The binder covers a mostly helical face of hemerythrin from Ectothiorhodospiraceae. A loop bearing a phenylalanine and two prolines lies beside a patch of threonine, methionine and alanine, and glutamate, arginine and lysine side chains add charge to the surrounding surface.

Target sequence: MSEHARIEELPQVGMAFMDDDHEEAMGLLARVVETLEASRDGHAEPEGLRRDLRNFIEHSRAHFRREEVIMKAVHFPPFHIHKNEHDQRLEELVTYVDDLDAGVIGLEDLKDQFLNEFLPWYQSHCETMDQATARYVEKQAAAGPTKA

Starting binder sequence: MTEPEQYYSIGNAMYDYLNSPNILETVRRNAGDAGEYHALYRLFMRLKAEFERLIEEGASSDEKDRVLFEMFVVFHQLYNIVDLFVRRLRAAAR

Co-folded model of the target and the binder:
Amino acid sequence: MSEHARIEELPQVGMAFMDDDHEEAMGLLARVVETLEASRDGHAEPEGLRRDLRNFIEHSRAHFRREEVIMKAVHFPPFHIHKNEHDQRLEELVTYVDDLDAGVIGLEDLKDQFLNEFLPWYQSHCETMDQATARYVEKQAAAGPTKA
Amino acid sequence: MTEPEQYYSIGNAMYDYLNSPNILETVRRNAGDAGEYHALYRLFMRLKAEFERLIEEGASSDEKDRVLFEMFVVFHQLYNIVDLFVRRLRAAAR
């Protein structure tokens, strides 16, 4: 059930860096989901799980940073909402991984958070906010320096 | 994809997220505290209807963006309430 909520395909939004970042994220997400679905509480953690999660986190951090720079540059009106969602979800995921490292939570807690909260959010965020950002950037570029 | 199709796509993705099985179940399990959620959901649906009317009428992109950005504000408020409900359900399960 929960593994079927994972990102099936992230949308093309018409900005090369966003489309490239989303395609790379799909690959990293597929690896994380596969590793998490193979894991069980009470058994040894699957090899590479934390490496895969931290790779995805760093990819997402860089992706969100690039989006935020562009949104700020074009004065995208929902910028603060967009950034707030980035910060909240990324911080929560980092906290879950750190808590797993410290033994504060088990693997089932991380699986539940990632598969049922983070992944559906990530897909929705790309389908809504990232698409709207890309369209607004294109609109502002069409109205920009060529008229000045 | 045409500009109208792009606008419909964004609005429909918001609607689809809010009506996903997990979200609907989360709201149902918190029905006693969902009054504000339902009021905001009705506002979201009124904004979505206005947005779609503007698309069909061929309104300017500025006018469509104004309504779309209002939809994002309300969508994010709904998102935050669902997040609160999820946190409550997790706390209760401990």
């Amino acid at each position: 059930m929960s593994e079927h909520a994972r990102i099936e395909e992230l949308p093309q939004v018409g900005m090369a860096f966003m489309d490239d970042d989303h395609e790379e994220a799909m690959g990293l997400l597929a690896r994380v989901v596969e590793t998490l679905e193979a894991s069980r509480d009470g058994h040894a953690e699957p090899e590479g799980l934390r490496r895969d999660l931290r790779n995805f986190i760093e990819h997402s951090r860089a992706h969100f940073r690039r989006e935020e720079v562009i949104m700020k540059a074009v004065h995208f009106p929902p910028f603060h909402i967009h950034k707030n969602e980035h910060d909240q979800r990324l911080e929560e995921l980092v906290t879950y991984v750190d808590d797993l490292d410290a033994g504060v939570i088990g693997l089932e807690d991380l699986k539940d958070q990632f598969l049922n909260e983070f992944l559906p959010w990530y897909q929705s965020h790309c389908e809504t906010m990232d698409q709207a950002t890309a369209r607004y950037v294109e609109k502002q570029a069409a109205a920009g320096p060529t008229k000045a | 994809m045409t500009e109208p199709e792009q606008y419909y796509s964004i609005g429909n993705a918001m609607y689809d997220y809010l009506n996903s099985p997990n979200i609907l179940e989360t709201v149902r399990r918190n029905a006693g505290d969902a009054g504000e959620y339902h009021a905001l959901y009705r506002l979201f649906m009124r904004l979505k209807a206005e947005f779609e009317r503007l698309i069909e009428e061929g309104a300017s992109s500025d006018e469509k963006d104004r309504v779309l950005f209002e939809m994002f504000v309300v969508f994010h408020q709904l998102y935050n309430i669902v997040d609160l409900f999820v946190r409550r359900l997790r706390a209760a399960a401990r």

The binder is a 94-residue minibinder that meets this face with its first and fourth helices. Every structure described here is a computed model, and every outcome is a prediction drawn from those models, with nothing measured. Each round makes one or more swaps in the baseline, meaning the best binder so far, and is judged against it.

## Round 1: E3L/F69I/F75I

Binder F69, on helix 4, rests against target F76, P77, P78 and Y136. The other two positions are peripheral: E3 on helix 1 grazes target R135, and F75 on helix 4 grazes target S124 and T128.

Predicted affinity decreases sharply, and the swaps are dropped. The variant cannot be placed reliably on the target. Losing the ring against the loop is a plausible cause, although the three effects cannot be separated.

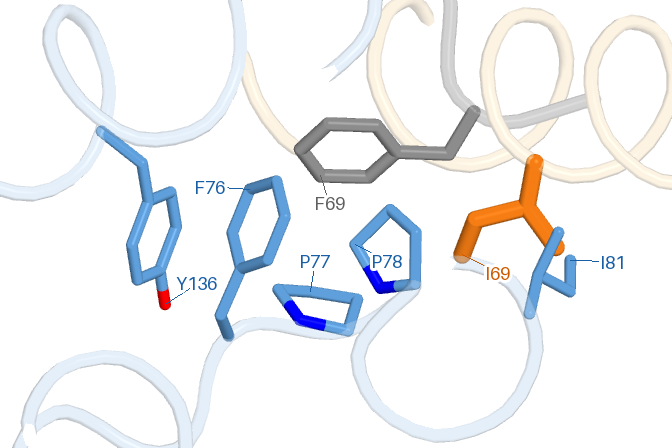
F69I beside target F76, P77, P78 and Y136, with the old side chain in gray, the new one in orange and target residues in blue. In every panel, a dashed line is a polar contact in that particular model; the text follows the consensus of the predictions, so the two can differ.

## Round 2: I10G/L68A/Y79F

On helix 1, I10 lies against target T128, Q131 and A132. On helix 4, L68 only brushes target A132, while Y79 contacts target E85, R89 and W121 and hydrogen-bonds to that arginine.

The combination is predicted to be very damaging and is not kept. No dependable binding arrangement emerges. Glycine removes a packing side chain and tends to loosen helices, alanine reduces bulk, and phenylalanine lacks the hydroxyl, so any of the three could contribute.

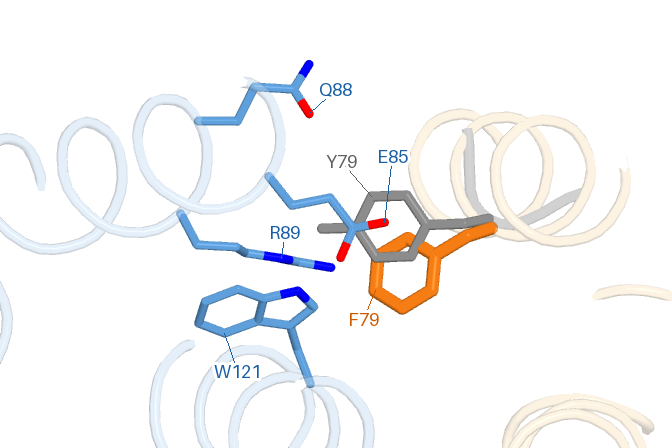
Y79F laid onto the baseline pose, near target E85, Q88, R89 and W121.

## Round 3: H76F

Binder H76, midway along helix 4, touches target I81 and E85 and forms a hydrogen bond with the glutamate.

With phenylalanine, the modelled interaction gets much weaker, so histidine stays. The binder's placement becomes uncertain. Phenylalanine keeps a flat ring but cannot donate a hydrogen bond, which may leave the target's carboxylate covered without a partner.

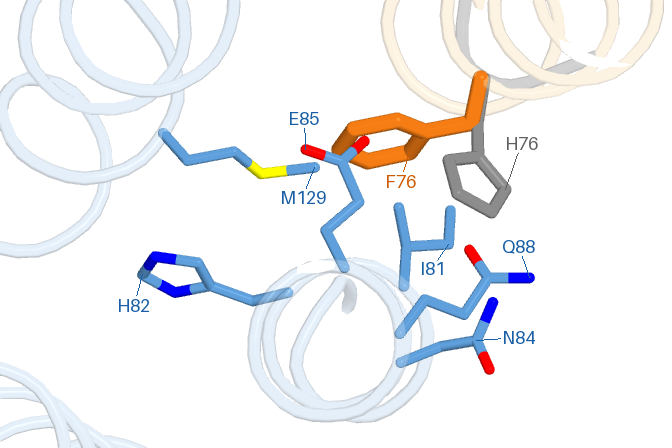
H76F superimposed on the baseline pose, with target I81, N84, E85 and M129.

## Round 4: Y7I

Y7 on binder helix 1 both leans on target R135 and hydrogen-bonds to it.

Predicted affinity is lower, and tyrosine is retained. Isoleucine still touches the arginine but makes no hydrogen bond. A close approach of like charges, binder D83 and target E117, also disappears without rescuing the result. The arginine seems to favor a polar aromatic neighbor over a purely aliphatic one.

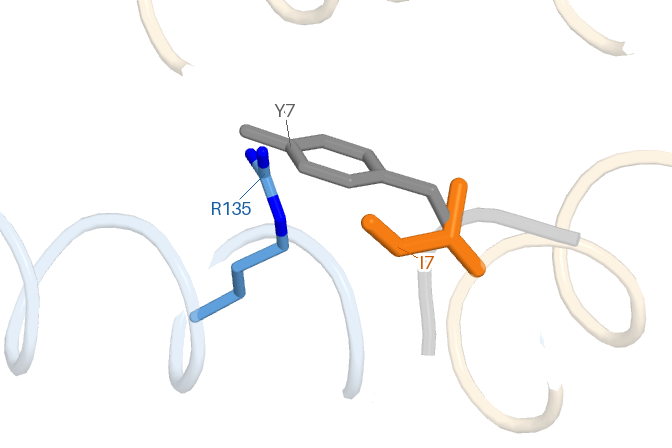
Y7I next to target R135.

## Round 5: H76I

This swap puts a branched aliphatic side chain in place of the helix 4 histidine that contacts target I81 and bonds to target E85.

The variant is far inferior by the score and is set aside. The model offers no trustworthy complex. Two differently shaped nonpolar residues now fare alike, suggesting that the histidine's polar nitrogens matter.

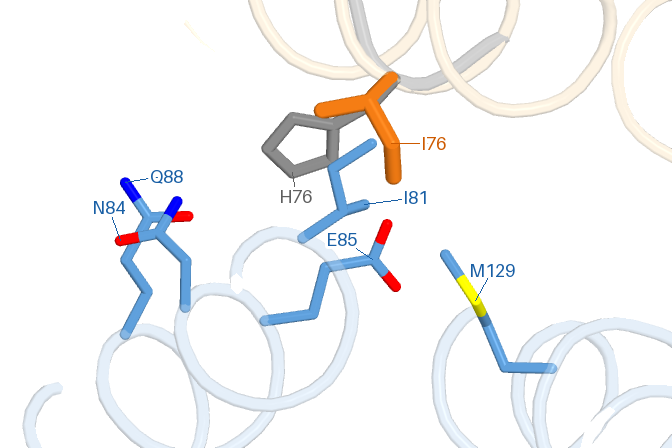
H76I laid onto the baseline pose, near target I81, N84, E85 and Q88.

## Round 6: Y17H

Binder Y17, on helix 1, sits against target S124.

Histidine is predicted to be tolerated, with no gain to displace the baseline. It keeps that contact and adds a hydrogen bond to target E127. Elsewhere, target R89 trades its contacts with binder Y79 for a salt bridge with binder D83, and binder R90 loses its hydrogen bond to target Y96. These gains and losses may cancel.

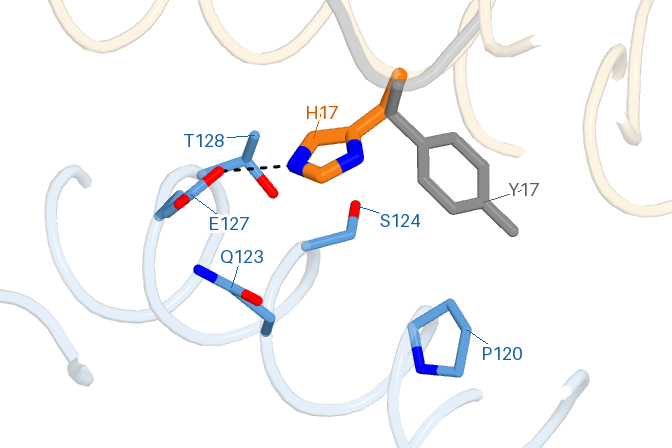
Y17H with target P120, Q123, S124 and E127.

## Round 7: R87Y

R87, late in binder helix 4, makes only glancing contact with target E92.

Predicted affinity is essentially unchanged, and the baseline stands. The tyrosine finds no consistent partner on the target, so this position probably lies too far toward the rim for either residue to add much.

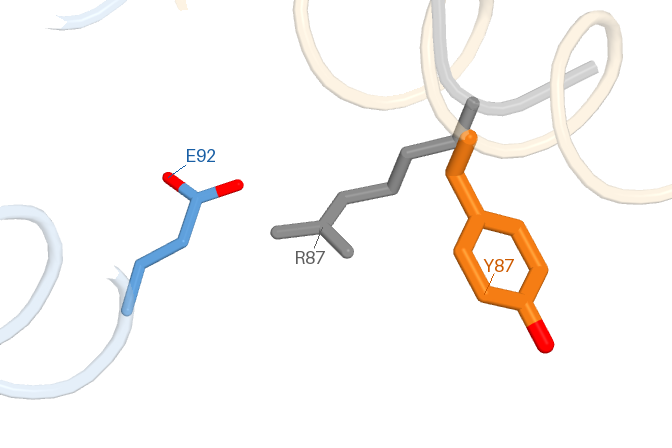
R87Y and target E92.

## Round 8: Q6M

Q6 on binder helix 1 just reaches target R135.

The modelled interaction gets far weaker, and the swap is discarded. Methionine presses against the arginine, which loses its packing and hydrogen bond with binder Y7 and its salt bridge with binder D65. The new contact apparently disrupts a more valuable polar network. A residue that makes little contact itself can thus still affect what its neighbors do.

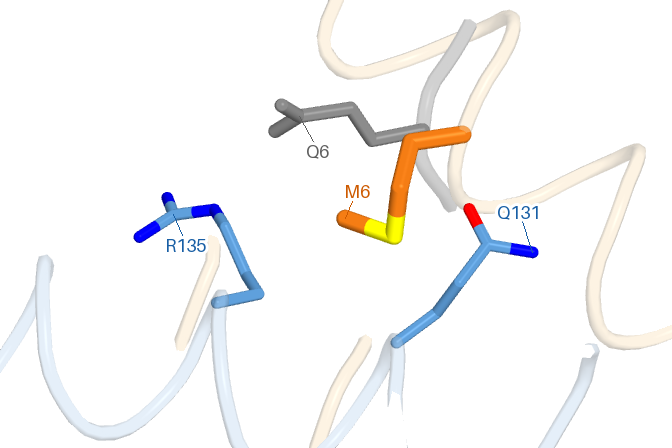
Q6M beside target Q131 and R135.

## Round 9: S9H/M14E/F69V

On helix 1, S9 skims target Q131 and M14 rests on target T128. On helix 4, F69 covers target Y136 and the target loop from F76 to P78.

Together the swaps are predicted to be severely damaging, and none is carried forward. The binder has no well-defined position. Valine may be too small to cover the loop, and glutamate may bring charge into a sheltered spot, but no single swap can be blamed.

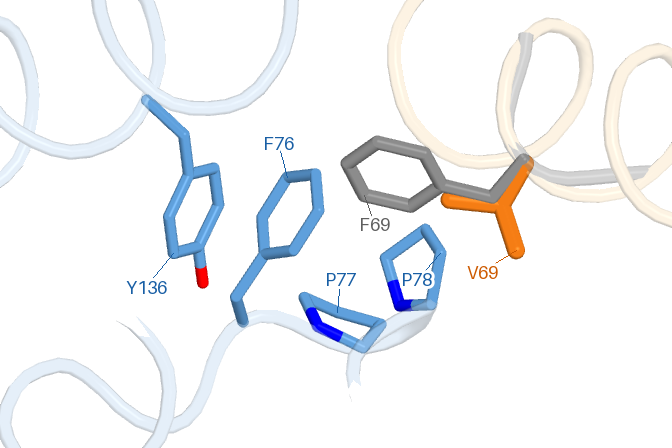
F69V overlaid on the baseline pose, facing target F76, P77, P78 and Y136.

## Round 10: Y79K

Binder Y79 spreads its ring over target E85, R89 and W121 from helix 4, and hydrogen-bonds to the arginine.

Predicted affinity increases, and Y79K enters the baseline. Lysine gives up the tyrosine's contacts for a salt bridge with target E85, and binder D83 no longer sits close to the like-charged target E92. Matching the charge of this acidic stretch appears to be worth more than broad aromatic contact.

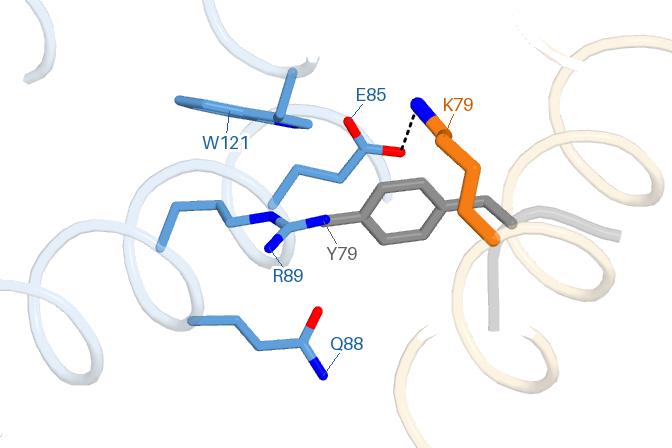
Y79K among target E85, Q88, R89 and W121.

## Round 11: F72R

F72, on binder helix 4, nestles against target T128, M129 and A132.

Predicted affinity is much lower than for the Y79K baseline, which remains in place. The arginine variant settles into no credible arrangement. These target side chains are uncharged and largely nonpolar, so they probably cannot repay the cost of stripping water from a charged group.

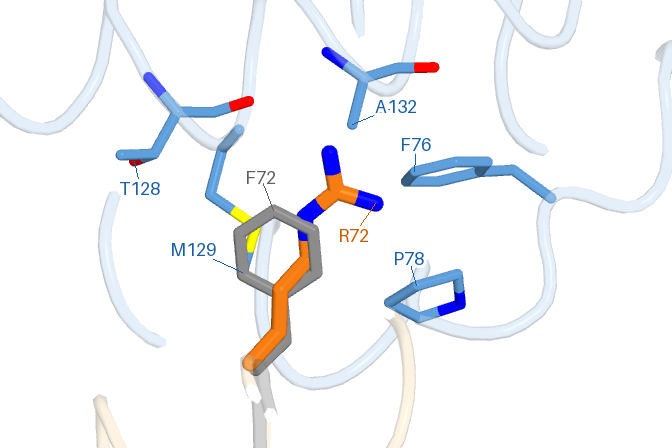
F72R laid onto the baseline pose, with target F76, P78, T128, M129 and A132.

## Round 12: V86Y

Binder V86 touches target E117 from the far end of helix 4.

The modelled interaction holds about level, and the swap is not adopted. Tyrosine lies against the same glutamate without gaining a hydrogen bond. There seems to be room here for a large side chain, but little reward for size alone.

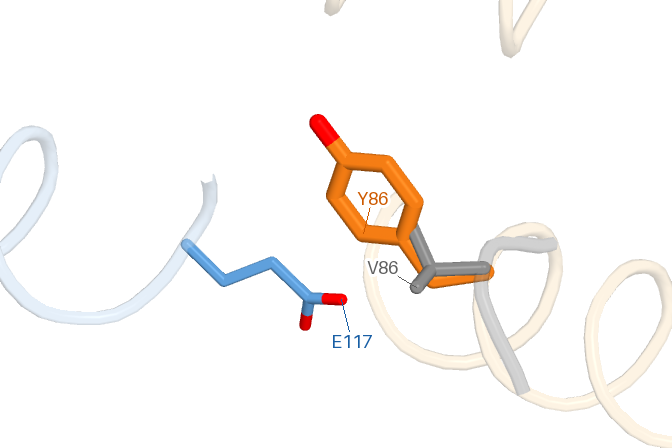
V86Y against target E117.

## Round 13: R90T

R90, near the binder's C-terminus, forms salt bridges with target D112 and E117, hydrogen-bonds to target Y96 and touches target Q113.

Threonine is predicted to be tolerated, leaving the baseline as it is. It makes no lasting target contact, while binder F75 comes to rest on target T128. The arginine's bonds may be worth little because water competes for them at the edge, or the new packing may offset their loss.

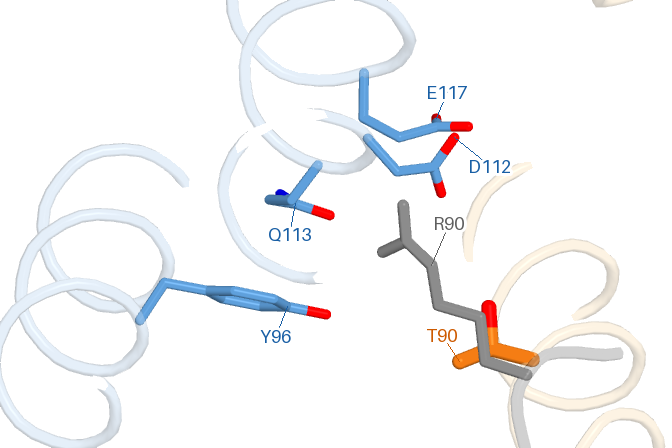
R90T with target Y96, D112, Q113 and E117.

## Round 14: E3Y/M14R/N22S

On helix 1, M14 lies on target T128 and E3 has marginal contact with target R135. N22, on helix 2, scarcely reaches target N116.

Predicted affinity decreases steeply, and all three swaps are left behind. The complex is too uncertain to yield contacts. As in round 9, a charge replaces binder M14, which makes that swap a suspect, although neither round isolates it.

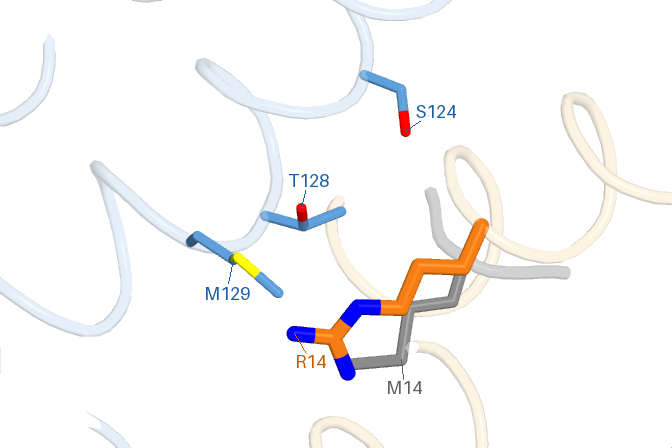
M14R superimposed on the baseline pose, near target S124, T128 and M129.

## Round 15: F72L/V86R/R90W

All three positions are on helix 4. F72 contacts target T128, M129 and A132, V86 touches target E117, and R90 engages target Y96, D112, Q113 and E117.

The set is predicted to be advantageous and joins Y79K in the baseline. Binder L72 keeps target T128 and M129 but lets go of A132, and binder F75 gains packing on target T128. Binder R86 takes over the salt bridge to target E117, despite nearing the positive target R89, while binder W90 lies against target D109. Moving the arginine one turn back along the helix may place its charge better, but the gain belongs to the three swaps together.

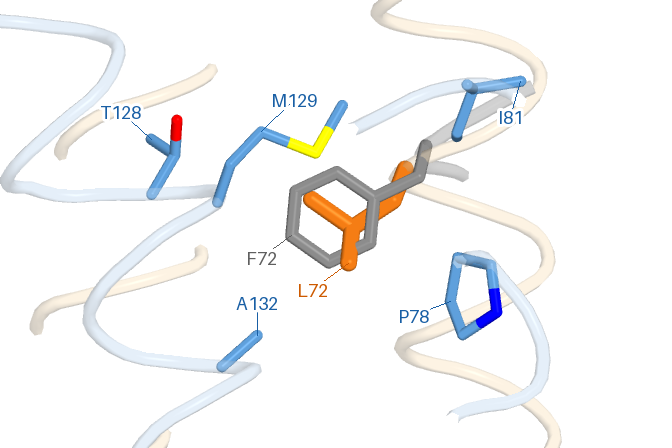
F72L amid target P78, I81, T128, M129 and A132.

## Round 16: S61Q

At the start of helix 4, binder S61 touches target K139 and hydrogen-bonds to it.

The variant is about equal by the score, so serine stays. Glutamine keeps the contact without the bond, and binder H76 loses a hydrogen bond to target N84. The contacts do not explain why these losses cost so little.

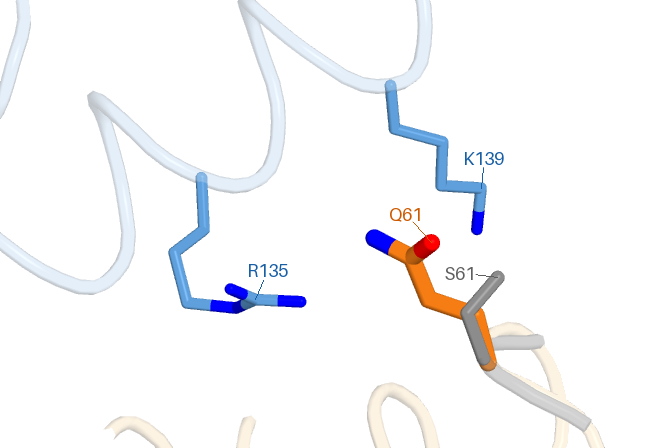
S61Q near target R135 and K139.

## Round 17: L72M

Binder L72 rests on target T128 and M129 from helix 4.

Predicted affinity hardly moves, and leucine is kept. Methionine retains target M129 and reaches target F76, P78 and A132, but leaves T128, while binder V73 parts from target I81. The flexible side chain seems to redistribute the packing without improving it.

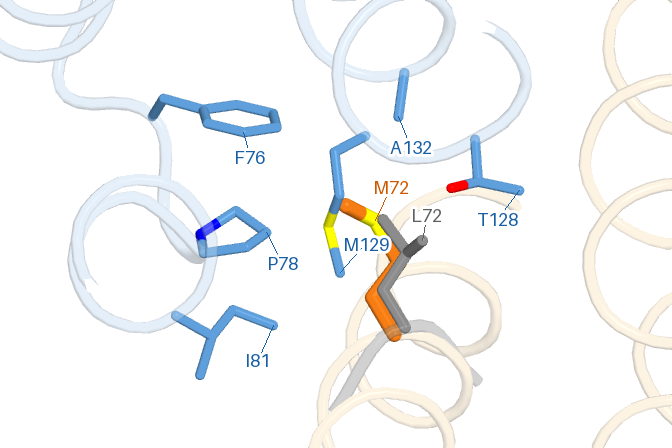
L72M with target F76, P78, I81, T128, M129 and A132.

## The resulting design

The best design in the series carries F72L/Y79K/V86R/R90W. Its predicted affinity is far higher than that of the start, and its interface is modelled with confidence.

Final binder sequence: MTEPEQYYSIGNAMYDYLNSPNILETVRRNAGDAGEYHALYRLFMRLKAEFERLIEEGASSDEKDRVLFEMLVVFHQLKNIVDLFRRRLWAAAR

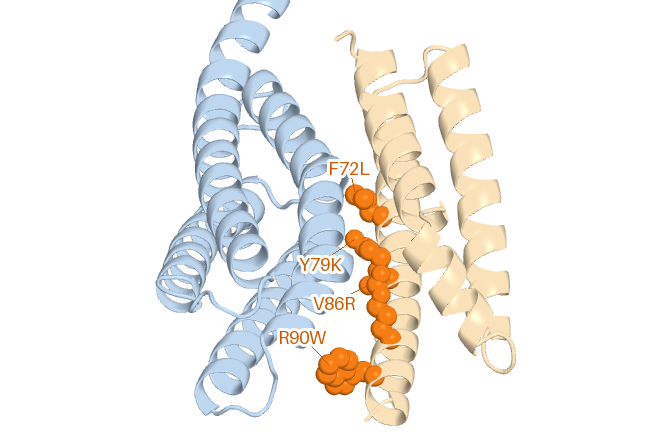
The whole final complex, with the target in pale blue, the binder in pale orange and side chains that differ from the start as orange spheres.

## What this target wants from a binder

The predictions favor a nonpolar center. Binder position 72 accepts phenylalanine, leucine or methionine against target M129, while arginine is strongly disfavored. Binder F69 on the target loop, and binder I10 and M14 around target T128, are sensible to preserve, although they are only ever changed alongside other residues.

Around that center, the predictions favor specific polar partners. Target E85 is best served by histidine at binder position 76 and lysine at 79. Target R135 pairs with binder E3, Q6 and Y7 in the final model, and nonpolar swaps at 6 or 7 lower predicted affinity. Binder D62 and D65 form salt bridges with target K139, though neither is varied.

The rim is more forgiving, with single swaps at binder positions 17, 61, 86, 87 and 90 changing little. Binder R86 and W90 are supported only as a set with L72. The predictions argue most strongly against putting charge into the nonpolar center and against replacing the polar partners of target E85 and R135 with hydrophobic side chains.